# A minibinder on the strand and helix of TsaE

The target surface considered here was made of a β-strand at the start of the chain, the α-helix that follows it, and part of a neighbouring helix and loop. It belonged to TsaE, a tRNA threonylcarbamoyladenosine biosynthesis protein from an unclassified Candidatus Xiphinematobacter, and the sequence used may represent one domain. The binder was a 66-residue miniprotein. All structures and binding effects were evaluated by computer, and none was measured.

Target sequence: MEREFFTLSEAETQTVGEALAAKLSTGSVLCLEGPMGAGKTQFVKGLARGLGFFGEVTSPTFPLIHEYEGGRLFLVHFDFFRLDCEKAVEELGFSDYLDQAILAIEWGSKFPALLPSGTRTILFRILKNGGRCIAFSHTP

Starting binder: MVELPEKLRELLEKMEKERGDNLLEAENDDYFILFSKRLGAIALSGNFTDDEIEALRKLFAERFSQ

Here is the predicted structure of the unmutated complex.
């Protein structure tokens, strides 16, 4: 079901992620698309908290990957923005996570051939009022 | 202050009666509202006007952030 959520703060964006976490299972793959600063990492912080992980959640843009264990399900947070090819993604162990974790992938559409069927795309936009729009689209 | 549509008022009444844990959610054909008690934060989906959004955020800040 398509929905657009409108948020005016980081905490509001985290609430959207927290709500989605209850509907996810191991093997769920989320592509997070949108400009830098549009709320993707804040959304993942909400996901992690919804799964029961309360540690530090930070952007994986430079380390490329963060693993969040200890909650109800294993969550792995990728950022493909700085990766040049599919081989670089596989060197992070991407294929090994696909059936063991929930994957949240910033810029996941950069390498669409790697994404399993059933991958959900979430679009993040920055609004003129300084808020954010988080849109859930159909999976391919 | 803009008067809230009846469908929105009905949804808010449903949410106020809910005794859920940390995350509250309610929806009807026109509106979907999420609220996190832990974060004190609301998220809205549907055809809200700017005045309705402002009114809802004030209401949730006053009534549900305990």
């Amino acid at each position: 079901m398509e929905r657009e959520f409108f948020t005016l703060s980081e905490a509001e964006t985290q609430t959207v992620g927290e709500a989605l976490a209850a509907k996810l299972s191991t093997g769920s793959v989320l592509c997070l698309e949108g400009p830098m600063g549009a709320g993707k990492t804040q959304f993942v912080k909400g996901l992690a908290r919804g799964l029961g992980f309360f540690g530090e959640v930070t952007s994986p843009t430079f380390p490329l990957i963060h693993e969040y264990e200890g909650g109800r399900l294993f969550l792995v947070h990728f950022d493909f923005f700085r990766l040049d090819c599919e081989k670089a993604v596989e060197e992070l162990g991407f294929s090994d996570y696909l059936d063991q974790a929930i994957l949240a992938i910033e810029w996941g559409s950069k390498f669409p051939a790697l994404l399993p069927s059933g991958t959900r795309t979430i679009l993040f936009r920055i609004l003129k009022n300084g808020g954010r729009c988080i849109a859930f689209s159909h999976t391919p | 202050m803009v008067e809230l549509p009846e469908k929105l008022r009905e949804l808010l009444e449903k949410m106020e009666k809910e005794r859920g844990d940390n995350l509250l959610e309610a929806e009807n054909d026109d509106y979907f509202i999420l609220f996190s008690k832990r974060l004190g934060a609301i998220a809205l989906s549907g055809n809200f006007t700017d005045d309705e959004i402002e009114a809802l955020r004030k209401l949730f800040a006053e009534r549900f952030s305990q």

Each mutant was made from, and compared with, the best design up to that point, called the parent sequence. All substitutions were in the binder. The starting design had no reliably predicted position on the target.

## The binder's sheet and its loops

The first mutant had tyrosine in place of Glu27, leucine in place of Ala43 and tryptophan in place of Gly46, and weaker binding was computed for it. The changes put larger side chains on the first strand, the third strand and a loop. Neither parent nor mutant docked convincingly, so no contact could explain the decline.

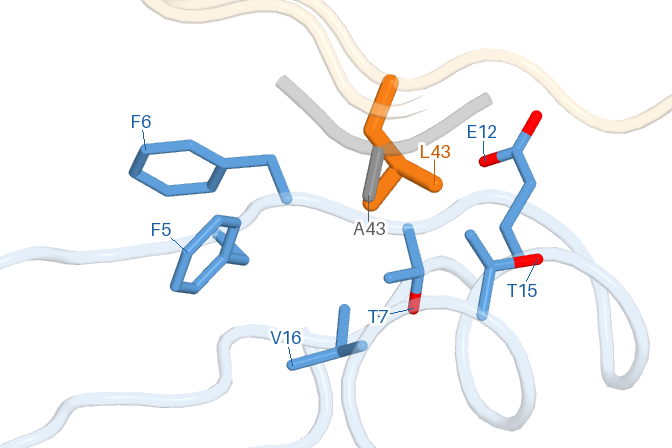
Leucine in place of binder Ala43, with target Phe5, Glu12, Thr15 and Val16; in the close-ups the old side chain is gray, the new one orange and the target's residues blue. The close-ups each come from a single predicted structure, whose polar contacts are dashed; the text goes by what most predictions agree on, which may be fewer bonds.

With aspartate in place of Asn28 on the first strand and tyrosine in place of Leu39 in a loop, the predicted association seemed to hold. The placement of the binder remained uncertain, and the starting design stayed the parent sequence.

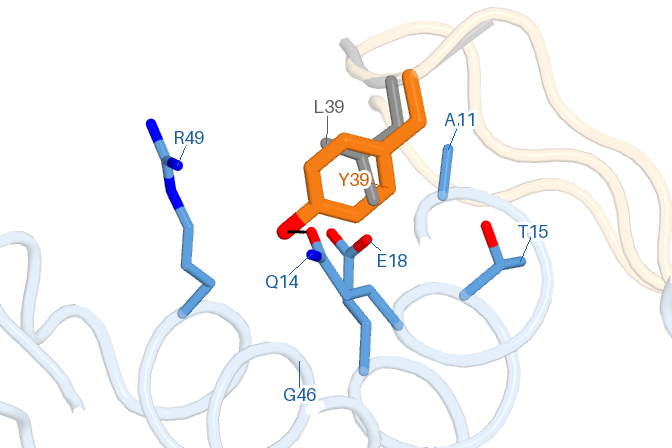
Tyrosine in place of binder Leu39, with target Ala11, Gln14, Thr15 and Glu18.

The next mutant combined tyrosine in place of Glu27, glutamate in place of Ser45 and valine in place of Arg57, and the predicted effect was that binding got weaker. These changes, on the first strand, third strand and second helix, again left no trustworthy interface to interpret.

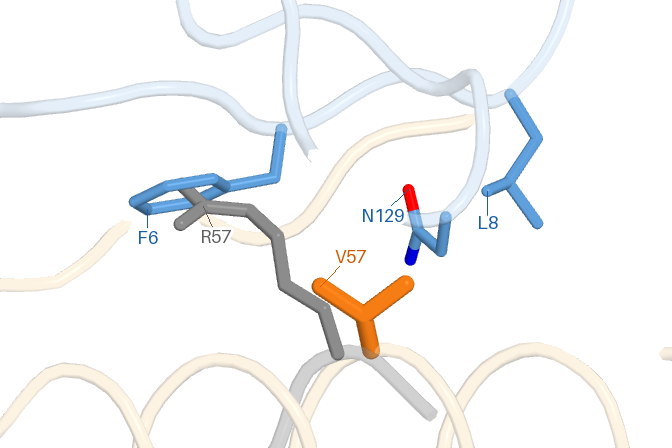
Valine in place of binder Arg57, with the old binder laid onto the new pose beside target Phe6, Leu8 and Asn129.

When valine in place of Leu23, histidine in place of Phe32 and tyrosine in place of Leu39 were modeled, the complex was greatly stabilized. A well-defined interface appeared. Val23, on the first strand, packed against Glu18 and Ala19 of the target helix. His32, on the second, lay against target Met1, Arg3 and Phe5. Tyr39 rested on target Gln14 and Glu18 and hydrogen bonded to Gln14, something a leucine side chain cannot do.

Tyr39 had produced no gain when paired with Asp28, so it may have needed its new companions, or the aspartate may have masked its benefit. All three substitutions were carried into the new parent sequence.

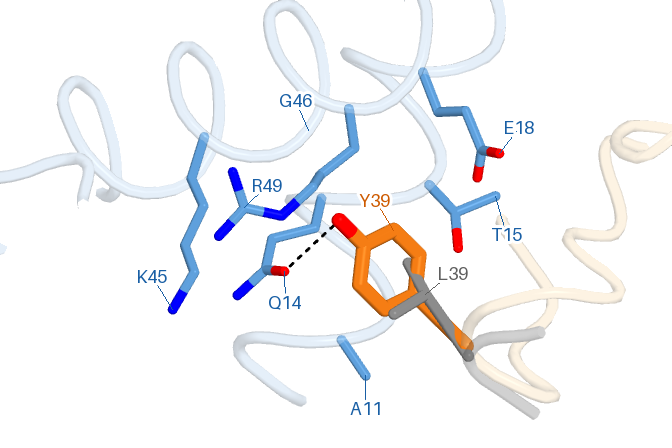
Tyrosine in place of binder Leu39, with target Ala11, Gln14, Thr15, Glu18 and Arg49.

## Along the target's first strand and helix

As a result of lysine in place of Asn28 and isoleucine in place of Arg57, predicted affinity decreased sharply. In the parent, Asn28 had made a backbone hydrogen bond to target Arg3, while Arg57 had packed on target Leu8 and formed a salt bridge with target Glu12. The mutant had no dependable binding position. Isoleucine could not supply the salt bridge, and lysine may have been repelled by Arg3; either could have contributed.

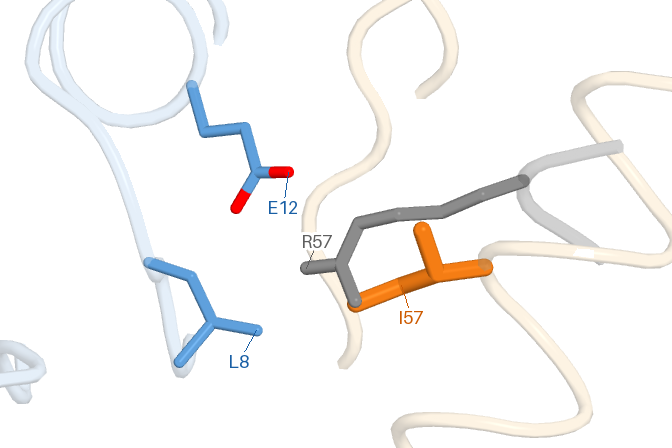
Isoleucine in place of binder Arg57, with target Leu8 and Glu12.

With glutamine in place of Phe35 and arginine in place of Tyr39, the binder was expected to fall far short of the parent sequence. Phe35, on the second strand, had only grazed target Thr15, whereas Tyr39 had engaged target Gln14 and Glu18. Docking became uncertain again. Losing the tyrosine's contacts was one possible cause, and losing a large hydrophobic residue that may have supported the binder's own fold was another.

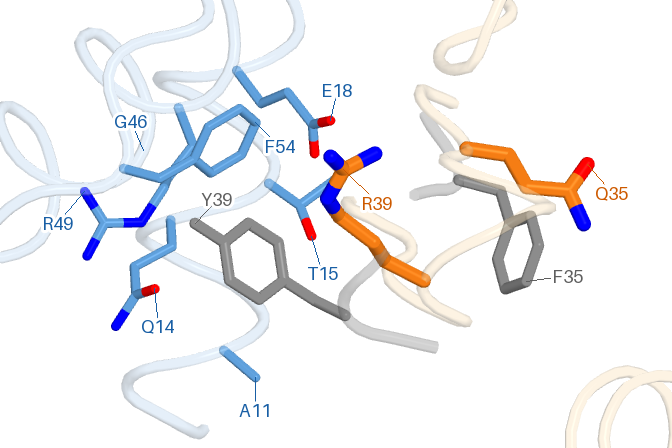
Arginine in place of binder Tyr39 and glutamine in place of Phe35, laid onto the earlier design's pose with target Gln14, Thr15, Glu18 and Arg49.

For isoleucine in place of Leu34 and lysine in place of Arg57, the computation gave tighter binding. Leu34, on the second strand, had packed against target Phe5, Val16 and Ala19; isoleucine kept Phe5 and Ala19 and exchanged Val16 for Thr15. Lys57 gave up the packing on target Leu8 but preserved the salt bridge to Glu12. Isoleucine's β-branched shape suits a strand and may have fitted this nonpolar patch better, though its effect was not isolated. Both substitutions entered the parent sequence.

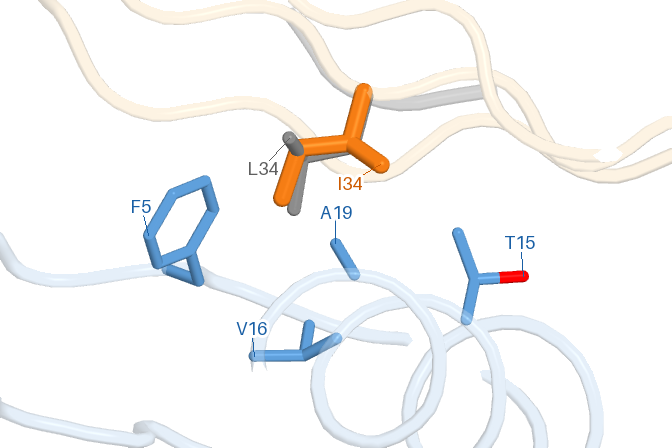
Isoleucine in place of binder Leu34, with target Phe5, Thr15, Val16 and Ala19.

With asparagine in place of Tyr39, valine in place of Ile42 and alanine in place of Ser45, the modeled association appeared to hold. Asn39 traded the tyrosine's contacts for hydrogen bonds to target Thr15 and the backbone of target Ala11. On the third strand, Val42 brushed target Glu12 as isoleucine had, and Ala45 still packed on target Phe5 but lacked the serine's hydrogen bond to the backbone of target Glu4. The new bonds may have offset the losses, suggesting that position 39 did not strictly need a ring. The parent sequence was retained.

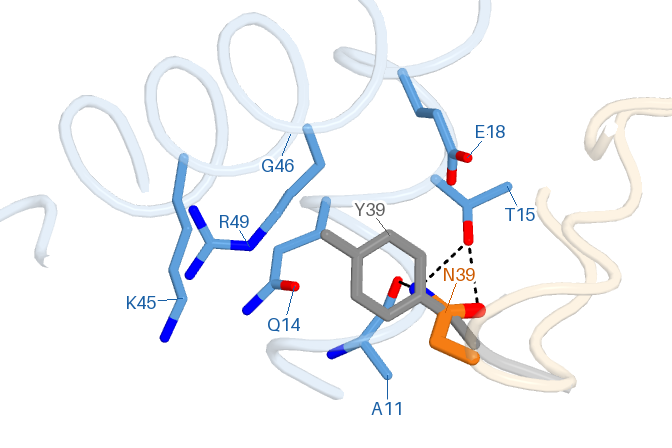
Asparagine in place of binder Tyr39, with target Ala11, Gln14, Thr15 and Glu18.

The predicted effect of glutamate in place of Asp30 and lysine in place of His32 was that binding got much weaker. Asp30, in a loop, had made no lasting target contact, but His32 had packed on target Arg3 and Phe5. The mutant could not be placed with confidence. Swapping a flat ring for a flexible positive chain beside an arginine was a plausible cause, although Glu30 could not be excluded.

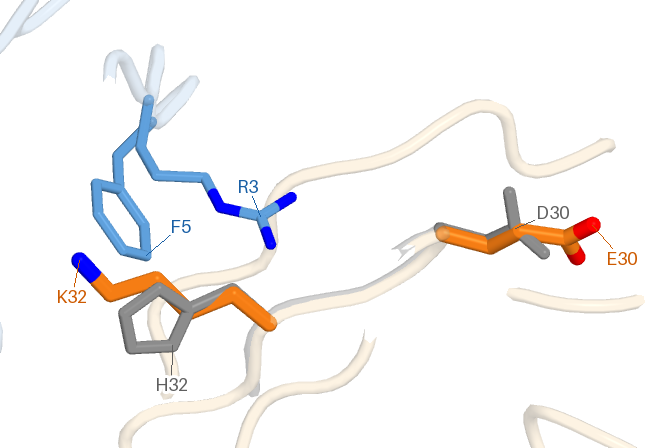
Lysine in place of binder His32 and glutamate in place of Asp30, laid onto the earlier design's pose with target Arg3 and Phe5.

## Around the binder loop at positions 38 and 39

When phenylalanine in place of Tyr31 and glutamate in place of Tyr39 were modeled, the complex was destabilized. Position 31, on the second strand, made only glancing contact with target Arg3 in either form. Glu39 formed a salt bridge with target Arg49 but lost the tyrosine's hold on Gln14 and Glu18. Binder Arg38 left target Phe54 and sat close to the like charge of Arg49. Binder Ser36 lost its hydrogen bond to target Glu18, while binder Asn22 gained one. The new salt bridge apparently did not pay for the rearrangement around it.

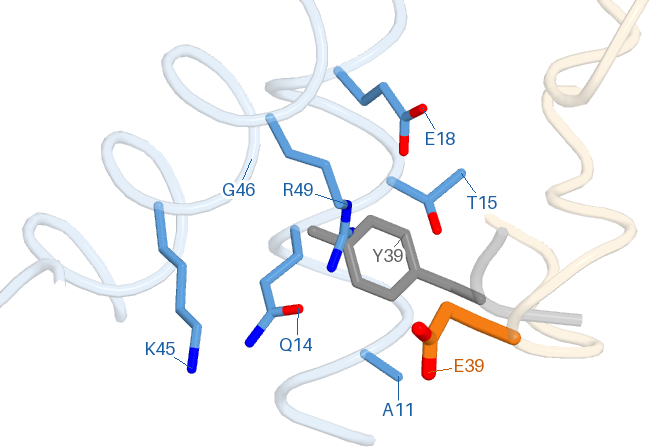
Glutamate in place of binder Tyr39, with target Gln14, Glu18, Lys45 and Arg49.

As a result of glutamine in place of Ile34, asparagine in place of Ser36 and threonine in place of Tyr39, computed affinity decreased. Gln34 still packed on target Phe5 and Ala19 but lost Thr15, and it brought a polar group to a nonpolar patch. Asn36, on the same strand, kept the serine's packing on Thr15 and hydrogen bond to target Glu18, and added a bond to Thr15. Thr39 scarcely reached Thr15, and binder Arg38 again left target Phe54 and lay near Arg49. The lost packing probably outweighed the added hydrogen bond.

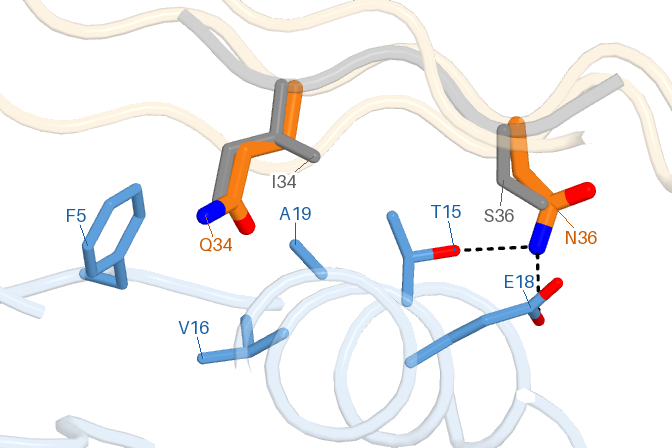
Glutamine in place of binder Ile34 and asparagine in place of Ser36, with target Phe5, Thr15, Glu18 and Ala19.

With glutamine in place of Glu25, aspartate in place of Glu27 and glutamate in place of Tyr39, the binder was predicted to underperform the parent sequence. On the first strand, Gln25 lost the salt bridge to target Lys23 and only skimmed Ala19, while Asp27 preserved the salt bridge to target Arg3. This time Glu39 merely brushed target Ala11 and Gln14. Binder Arg38, Ser36 and Asn22 changed contacts as in the earlier Glu39 mutant, and binder Tyr31 gained a backbone hydrogen bond to Arg3. The recurrence suggested that glutamate unsettled this loop, though the missing bridge to Lys23 may also have mattered.

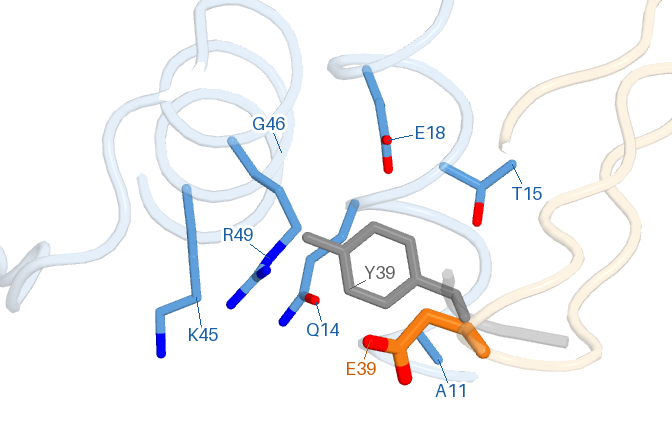
Glutamate in place of binder Tyr39, with target Ala11, Gln14, Glu18 and Arg49.

## The rim of the interface and the binder's helices

For glutamate in place of Asp30, valine in place of Ile42 and leucine in place of Phe60, much weaker binding was computed. Glu30 just reached target Arg3, position 42 still brushed target Glu12, and position 60, in the second helix, had no steady target contact before or after. Those contacts did not explain the drop. Elsewhere, binder Ser36 lost its bond to target Glu18, Arg38 left target Phe54, and Tyr39 shifted its packing from target Gln14 to Ala11. The smaller Leu60 may have disturbed the binder's core, but Glu30 had now appeared in two sharply weakened mutants and was also suspect.

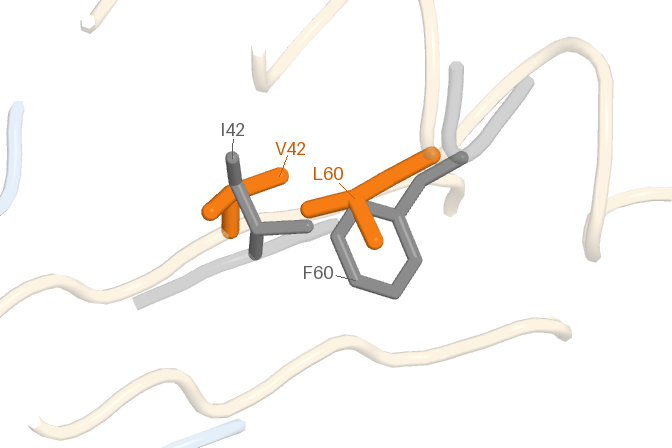
Valine in place of binder Ile42 and leucine in place of Phe60, with no target residue close enough to be drawn.

With glutamine in place of the binder's own Glu18 and valine in place of Ile42, the predicted association seemed to improve. Position 18, in the first helix, made no persistent target contact in either form, and Val42 kept the same faint contact with target Glu12. Next to it, however, binder Ala43 now packed on target Thr15, perhaps reflecting a subtle settling of the sheet. Val42 had already accompanied both unchanged and much weaker predicted binding, so it could not take the credit alone. Both substitutions were carried forward.

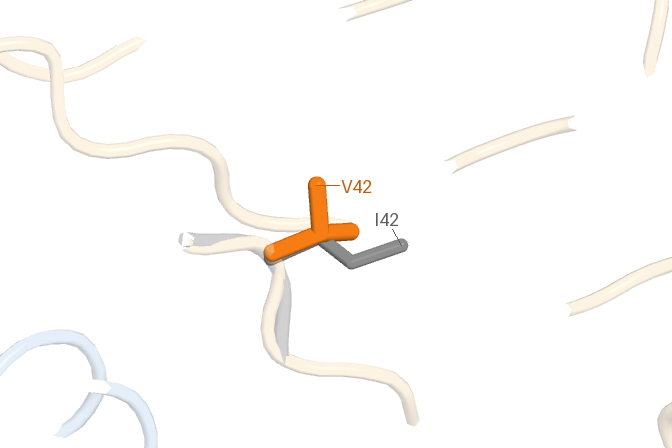
Valine in place of binder Ile42, with no target residue close enough to be drawn.

The predicted effect of lysine in place of both Arg19 and Asp21 was that binding got neither stronger nor weaker. Neither loop position held a steady target contact, which probably explained the tolerance. Binder Asn22 gained a hydrogen bond to target Glu18, while binder Arg38 lost its packing on that residue. The parent sequence stood.

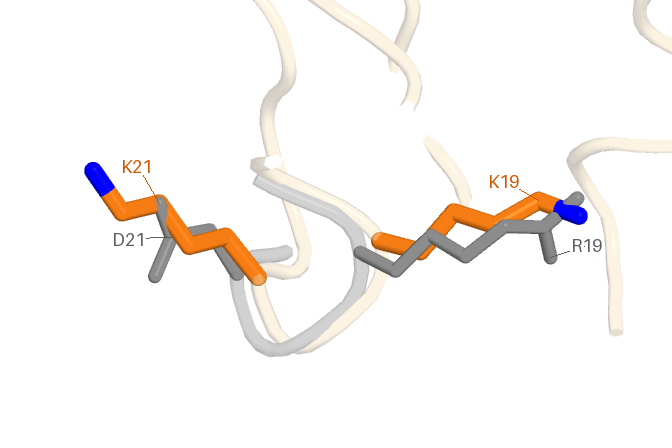
Lysines in place of binder Arg19 and Asp21, with no target residue close enough to be drawn.

When lysine in place of Ala61 and glycine in place of Ser65 were modeled, the complex was essentially unaffected. These positions, in the second helix and the tail beyond it, had no sustained target contact. Binder Asn22 again picked up a hydrogen bond to target Glu18 without an evident benefit, and the substitutions were not kept.

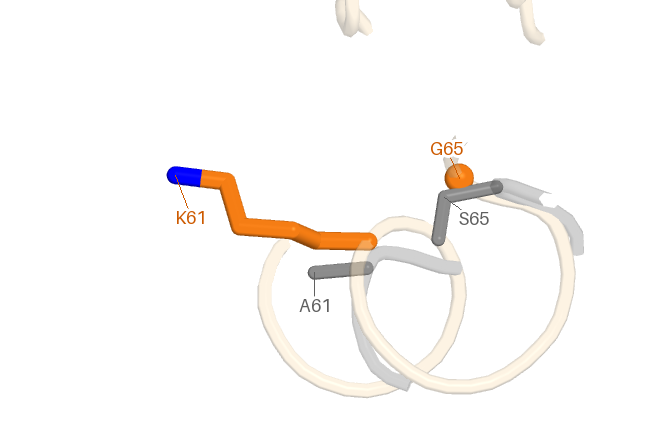
Lysine in place of binder Ala61 and glycine in place of Ser65, with no target residue close enough to be drawn.

## What this surface asked of a binder

The best design overall carried Gln18, Val23, His32, Ile34, Tyr39, Val42 and Lys57. It had a confidently modeled interface and was predicted to bind far better than the starting design.

Final binder: MVELPEKLRELLEKMEKQRGDNVLEAENDDYHIIFSKRYGAVALSGNFTDDEIEALKKLFAERFSQ

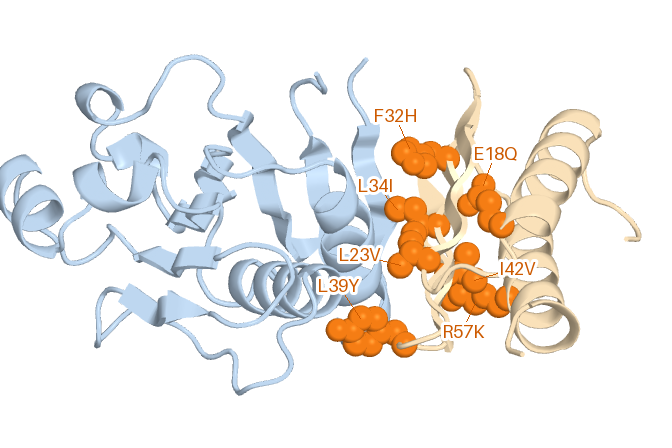
The whole final complex, with the target pale blue, the binder pale orange and the side chains that differ from the start as orange spheres.

The predictions favored a binder sheet that met the target's first strand and lay across the adjoining helix. Along that strand, binder Asn28 and Leu44 made backbone hydrogen bonds to target Arg3 and Phe6, and binder Ser45 bonded to the backbone of target Glu4. The centre favored compact nonpolar side chains: binder Val23, Ile34, Ala41 and Ala43 together covered target Phe5, Ala11, Glu12, Thr15, Glu18 and Ala19, with the ring of binder His32 against target Arg3 and Phe5.

Around that centre, the modeled interface paired opposite charges, with binder Glu25 and Glu27 facing target Lys23 and Arg3, and binder Arg38 and Lys57 facing target Glu18 and Glu12. At binder position 39, the predictions favored an uncharged side chain that hydrogen bonded to the helix, namely tyrosine or possibly asparagine, with Ser36 bonded to target Glu18 and Arg38 resting on target Phe54.

The predictions argued against a charged residue or threonine at binder position 39, lysine at 28 or 32, glutamate at 30, glutamine at 34, leucine at 60, and removal of the charge at 25 or 57. Each was tested only alongside other substitutions, so these remained cautions about combinations.